# Fitting a minibinder to a bacterial AP2/ERF domain-containing protein

The surface this binder covers is a set of beta strands edged by a short helical stretch and a loop. It belongs to a bacterial AP2/ERF domain-containing protein, and it mixes aromatic and aliphatic side chains with positively charged arginines and lysines.

Target sequence: MAIKSKKTKTKTASTAKANRERKEKKILLEKHKDIARIDQESKRTHGWYVRVRFKGTTHSKFFSDGKCGGRYSSLLAALAWRNEIEATLGKIRTDKHIVTVSHTTTGVVGVRFNEKLHRYEVSWVDSQGKQGKTSVSIVKHGKQIALAKACQIRKEKEAERLVA

Starting binder, 64 residues: QPSEKEIEDYYKEFLEFAKILNGGEADPDSPSDEDLQAFMAQLKDEMDDDEFVDLFYSIQRRIQ

Every structure and outcome here comes from computer prediction, and none has been measured.

At the start, the binder's first helix lays F17, I20 and L21 across target I38, Y49 and F62. Its second helix offers mostly polar and acidic side chains. Each variant is built on the best design so far, called the baseline, and compared with it. Residues belong to the binder unless marked as the target's.

## F17->D/K44->L

With F17->D/K44->L, is binding tightened or loosened?

Prediction: Greatly loosened, by the look of it.

F17 rests against target I38 and Y49, while K44, in the second helix, has no steady contact. The variant cannot be placed reliably on the target. A charge on that hydrophobic patch is the likely problem, though neither mutation is tested alone.

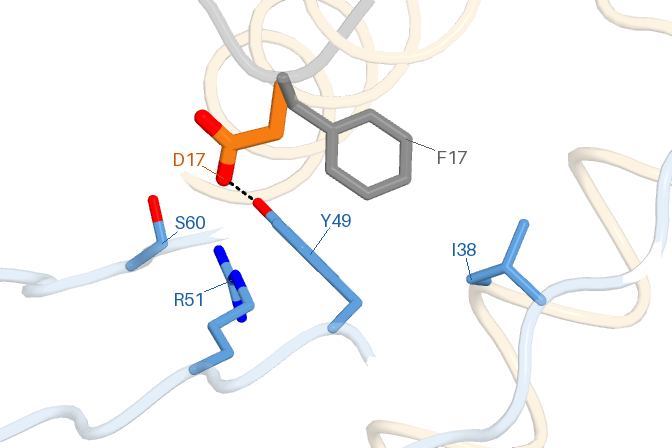
F17->D beside target I38 and Y49, with the old side chain gray, the new one orange and target residues blue. Throughout, dashed lines are the polar contacts of just the one model drawn; the discussion ignores those that don't recur across predictions.

## F17->L/L21->K

Is it true that F17->L/L21->K would leave binding unaffected?

Prediction: No, binding would drop sharply.

In the baseline, both residues touch target I38, and L21 also reaches target F62. No convincing complex forms once they change. Shrinking one hydrophobic side chain and charging its neighbour plausibly undermines their shared contact surface.

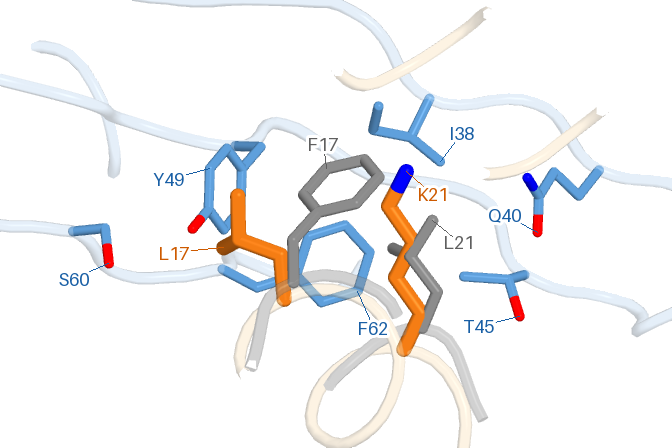
F17->L/L21->K laid onto the baseline pose, near target I38, Y49 and F62.

## D35->Y

How does D35->Y alter the way the binder recognises the target?

Prediction: Recognition is essentially unchanged.

D35, in the second helix, hydrogen-bonds to target Q40 and forms a salt bridge with target K43. Tyrosine leans against both instead, and N22 loses its contacts with that lysine. The new packing may offset the lost polar bonds. The baseline keeps aspartate.

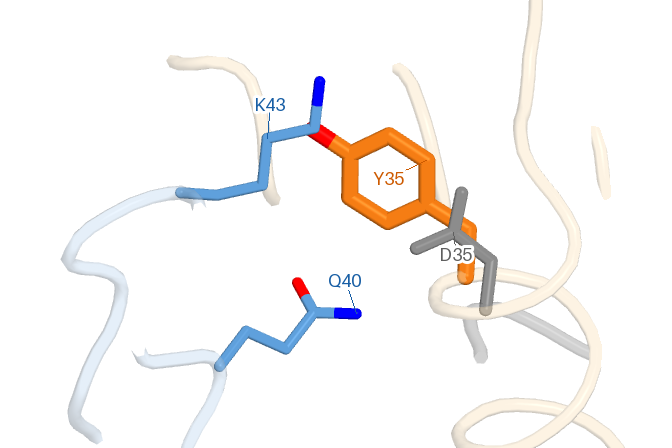
D35->Y with target Q40 and K43.

## S32->D/A38->S

Which binds more strongly, S32->D/A38->S or the baseline?

Prediction: The variant appears stronger.

Loop residue S32 only grazes target K43, whereas D32 forms a salt bridge with it. In the second helix, serine's hydroxyl turns a glancing contact with target Q40 into a hydrogen bond. E34 gains a backbone hydrogen bond to that glutamine too, although L21 loses its bond to target T45 and N22 lets go of target K43. Either mutation could drive the gain, and both carry forward.

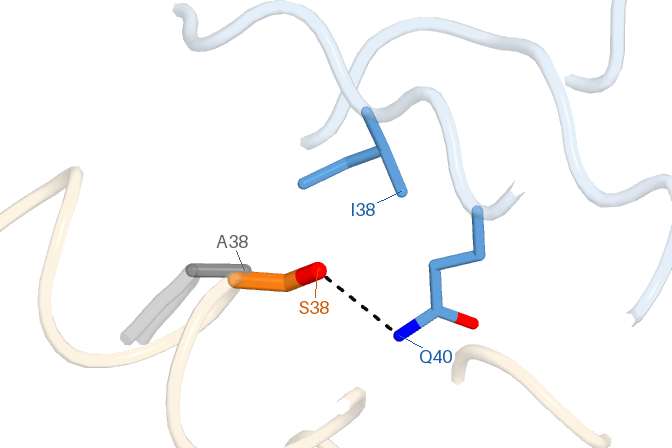
A38->S with target I38 and Q40.

## E13->I/E25->R/D45->E

Does E13->I/E25->R/D45->E weaken or strengthen the binder's grip?

Prediction: It weakens it severely.

E13, in the first helix, pairs with target R51 and R53, and D45, in the second, with target K31. Loop residue E25 has no steady partner. The variant finds no dependable position. Losing negative charge opposite a basic surface is a reasonable suspect, but the three effects cannot be separated.

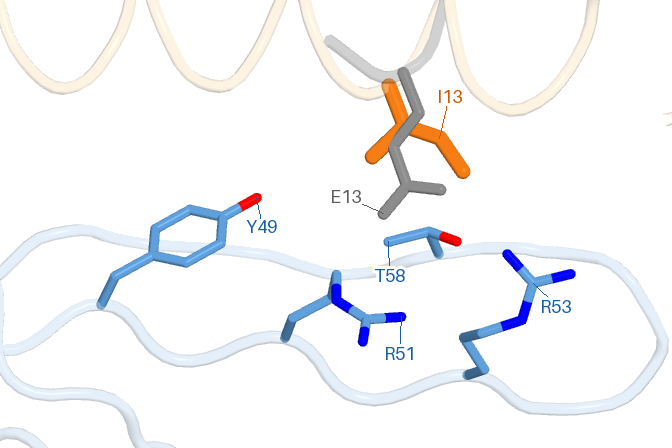
E13->I among target Y49, R51, R53 and T58.

## I20->Q

Does I20->Q tighten or loosen binding?

Prediction: It seems to loosen it considerably.

I20 sits against target Y49, S60 and F62, and with glutamine the binder's placement becomes uncertain. This particular baseline may depend on the packing that isoleucine supplies.

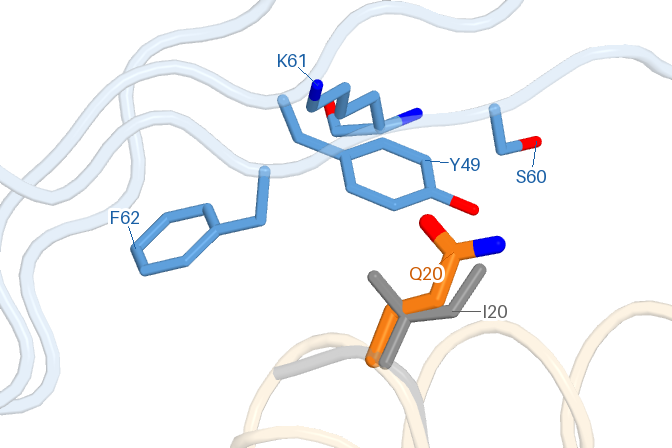
I20->Q laid onto the baseline pose, near target Y49, S60 and F62.

## Q42->M

Would Q42->M leave binding unaffected?

Prediction: No, binding would rise substantially.

Q42, in the second helix, lies against target A36 and Y49. Methionine keeps both contacts and adds target R51, while E13 loses its salt bridge to target R53. A flexible, nonpolar chain probably suits the methyl group, aromatic ring and arginine stem here better than an amide does. M42 joins the baseline.

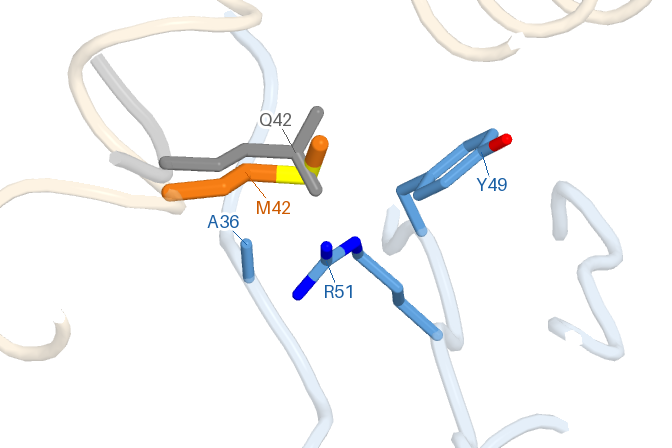
Q42->M with target A36, Y49 and R51.

## M42->Y

How does M42->Y change recognition of the target?

Prediction: Recognition worsens markedly.

Tyrosine touches the same three target residues as methionine, and E34 loses a hydrogen bond to the backbone of target E41. Those contacts hardly explain so large a drop, though the rigid ring may fit awkwardly.

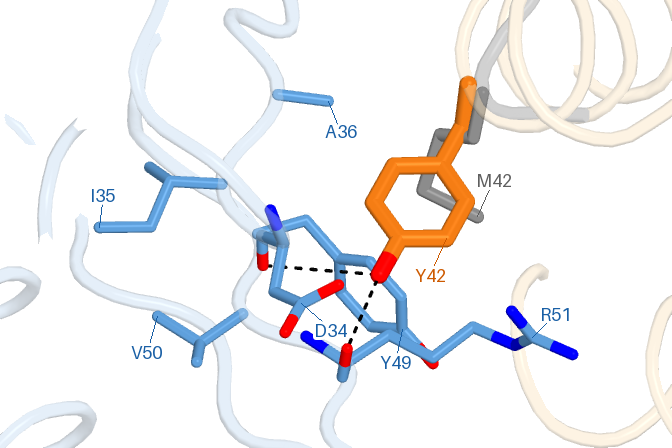
M42->Y with target A36, Y49, R51 and their neighbours.

## M42->N

Rank M42->N against the baseline: which binds more strongly?

Prediction: The baseline, by a wide margin.

Asparagine merely brushes target A36, I38 and Y49. L21 and L43 pick up contacts, but I20 loses target Y49 and E34 its bond to target E41. A short, polar side chain seems unable to fill methionine's place.

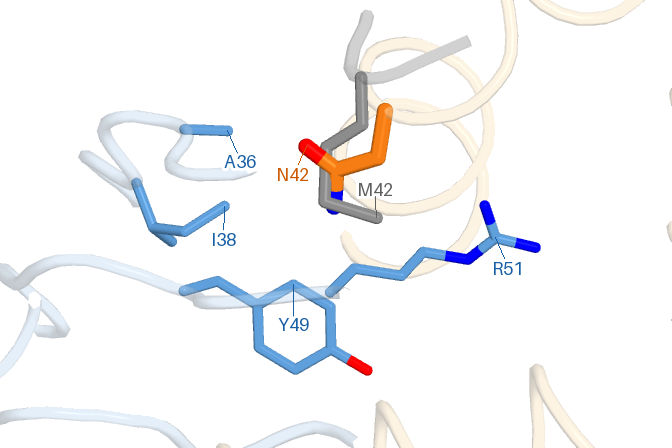
M42->N with target A36, I38, Y49 and R51.

## E13->W/I20->M

Is the grip weaker or stronger with E13->W/I20->M?

Prediction: Much weaker.

In the baseline, E13 pairs with target R51, and I20 touches target Y49 and F62. The variant has no trustworthy bound arrangement. Tryptophan cannot make the salt bridge, which may matter, but methionine could share the blame.

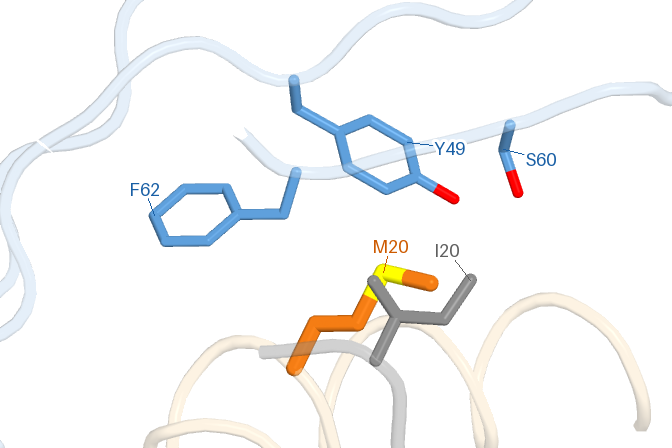
I20->M with target Y49, S60 and F62.

## D35->Y/L43->I/D48->S

With D35->Y/L43->I/D48->S, is binding tightened or loosened?

Prediction: Seemingly neither.

Y35 again trades polar bonds for packing against target Q40 and K43. I43, like leucine, only skims target R51, and loop position 48 has no steady contact either way. E46 gains a salt bridge to target R53 and E34 a contact with target K43, without evident net benefit. None of these mutations is kept.

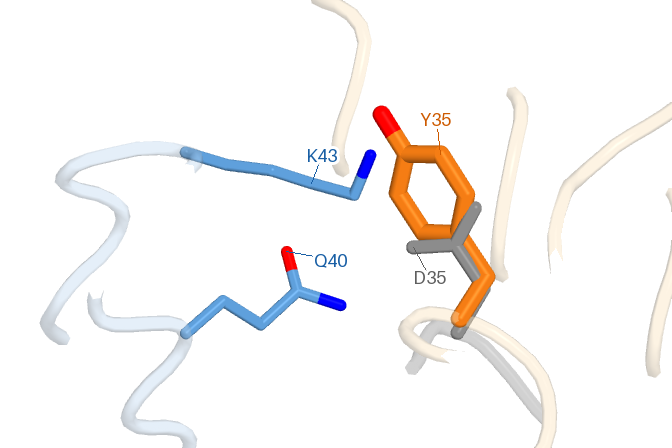
D35->Y beside target Q40 and K43.

## L43->S

Is it true that L43->S would make no difference to binding?

Prediction: No, binding would fall steeply.

L43 hardly reaches target R51, yet serine leaves the binder without a reliable docking position. Direct contacts do not explain this. Leucine may support the second helix or its packing within the binder.

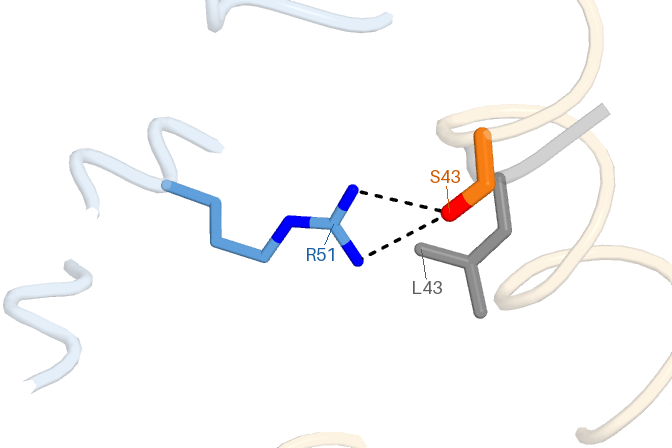
L43->S near target R51.

## M42->V/L43->I/E46->D

What does M42->V/L43->I/E46->D do to recognition?

Prediction: Recognition improves.

V42 gives up target A36 but holds target Y49 and R51, and I43 now settles against that arginine. D46 bridges both target R51 and R53, where glutamate reached only the first. L21 loses target I38. The three shorter or beta-branched side chains may fit around the arginines better as a group, and all enter the baseline.

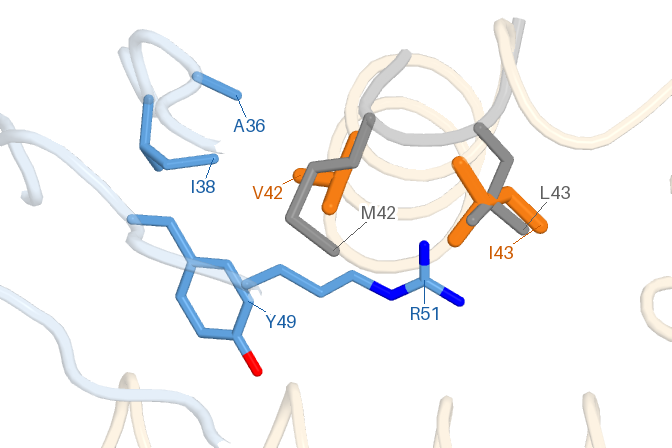
M42->V/L43->I near target A36, Y49 and R51, with the old binder laid onto the new pose.

## I20->Q/A26->I

Between I20->Q/A26->I and the baseline, which binds more strongly?

Prediction: Neither; they look equivalent.

Q20 exchanges packing against target Y49 and F62 for hydrogen bonds to the backbone of target S60 and F62, plus contact with target K61. E13 and L21 gain packing, while loop position 26 stays out of the interface. On this baseline the exchange appears even, and nothing carries forward.

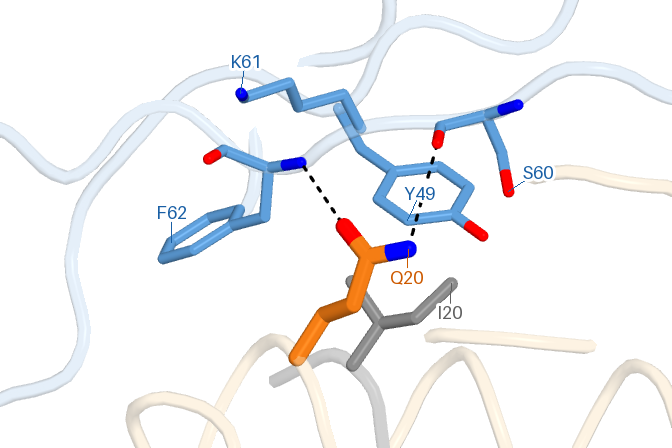
I20->Q with target Y49, S60, K61 and F62.

## Q1->H/I20->Q

Does Q1->H/I20->Q weaken or strengthen the grip?

Prediction: It weakens it greatly.

The model cannot settle on a complex. Q1, at the binder's tip, has no steady target contact, and Q20 is tolerated in the previous variant, so the contacts offer no explanation. Glutamine's alternative way of binding may be fragile.

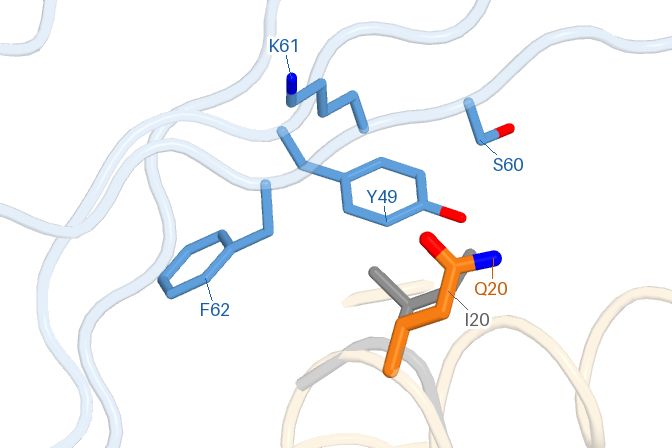
I20->Q laid onto the baseline pose, beside target S60, K61 and F62.

## I20->Y

With I20->Y, does binding tighten or loosen?

Prediction: It loosens, by the look of it.

Tyrosine lies along target S60, K61 and F62 and hydrogen-bonds to the serine's backbone, while L21 gains packing. Like glutamine, it gives up target Y49, but it bonds to only one residue's backbone, perhaps too little compensation.

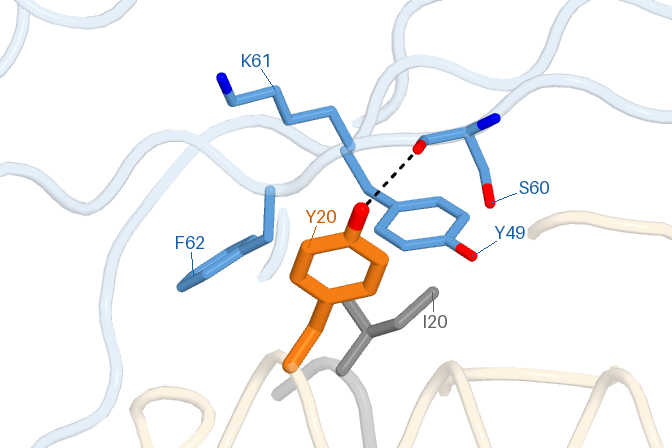
I20->Y with target Y49, S60, K61 and F62.

## P2->L/I20->Q

Would binding be unaffected by P2->L/I20->Q?

Prediction: Yes, essentially unaffected.

Position 2, near the chain's start, makes no steady contact before or after. Q20 again bonds to the backbone of target S60 and F62, with extra packing from E13 and L21. This looks like another even trade, so the baseline stands.

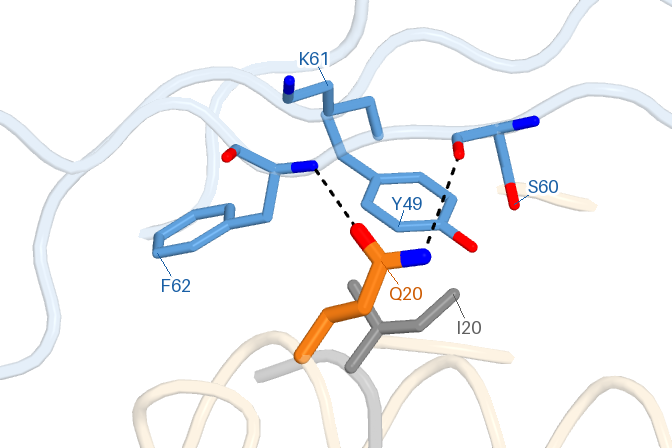
I20->Q alongside target Y49, S60, K61 and F62.

## S38->N

How does S38->N affect recognition?

Prediction: Recognition worsens.

Serine's hydrogen bond to target Q40 disappears, and asparagine makes only faint contact with target I38 and Q40. Although an amide can form hydrogen bonds, its size and geometry apparently suit this spot less well.

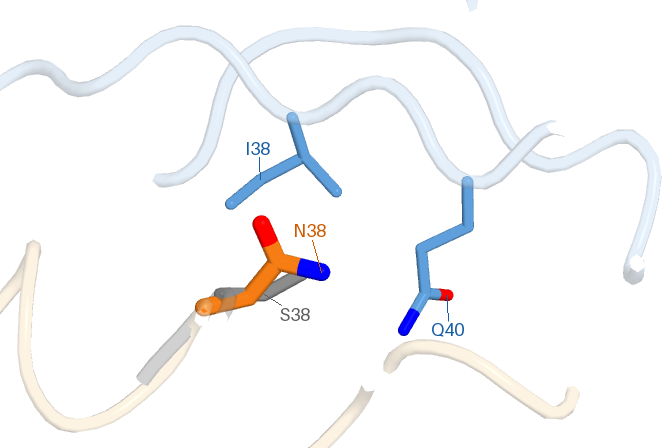
S38->N with target I38 and Q40.

## F17->W/D45->N

Rank F17->W/D45->N against the baseline: which binds more strongly?

Prediction: The baseline, by far.

W17 still touches target I38 and Y49, but N45 loses the salt bridge to target K31 and the binder shifts. L21 slides from target F62 to target Q40, K43 and T45. D35 loses its hydrogen bond to target Q40, and V42 leaves target R51. The larger ring, the missing charge or both could be responsible.

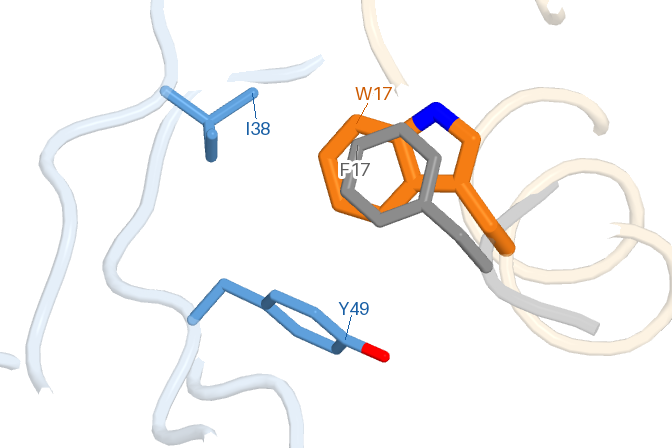
F17->W with target I38 and Y49.

## The overall best: S32->D/A38->S/Q42->V/L43->I/E46->D

Final sequence: QPSEKEIEDYYKEFLEFAKILNGGEADPDSPDDEDLQSFMAVIKDDMDDDEFVDLFYSIQRRIQ

This design has a confidently modelled interface and is predicted to bind far better than the starting binder.

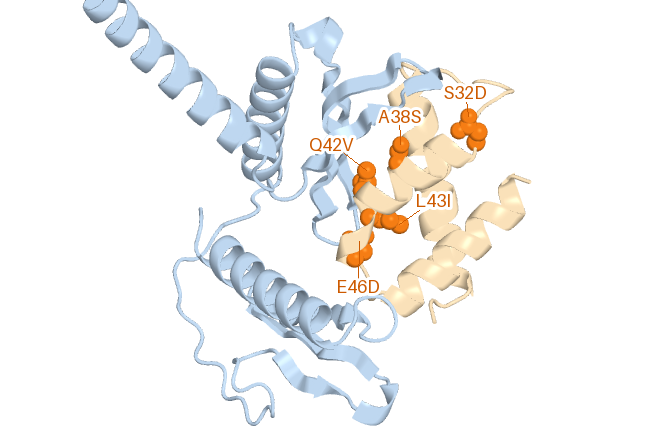
The final complex, target pale blue and binder pale orange, with side chains that differ from the start as orange spheres.

## What this target wants from a binder

The predictions favor a hydrophobic centre, with F17, I20 and L21 covering target I38, Y49 and F62. Isoleucine is the dependable choice at position 20, where glutamine is erratic and tyrosine does worse. Position 42 favors a modest nonpolar side chain against target Y49 and R51: methionine, or valine together with I43 and D46. Position 43 does well with leucine or isoleucine.

Around that centre, the predictions favor acids facing the target's bases: E13 at target R51, D46 at target R51 and R53, D45 at target K31, and D32 and D35 at target K43. Position 35 also accepts tyrosine, while serine at 38 supplies a hydrogen bond to target Q40.

They argue against tyrosine or asparagine at 42, serine at 43 and asparagine at 38. More tentatively, since these mutations come only in combinations, they discourage resizing F17, putting charges at 17 or 21, and removing the acids at 13 or 45.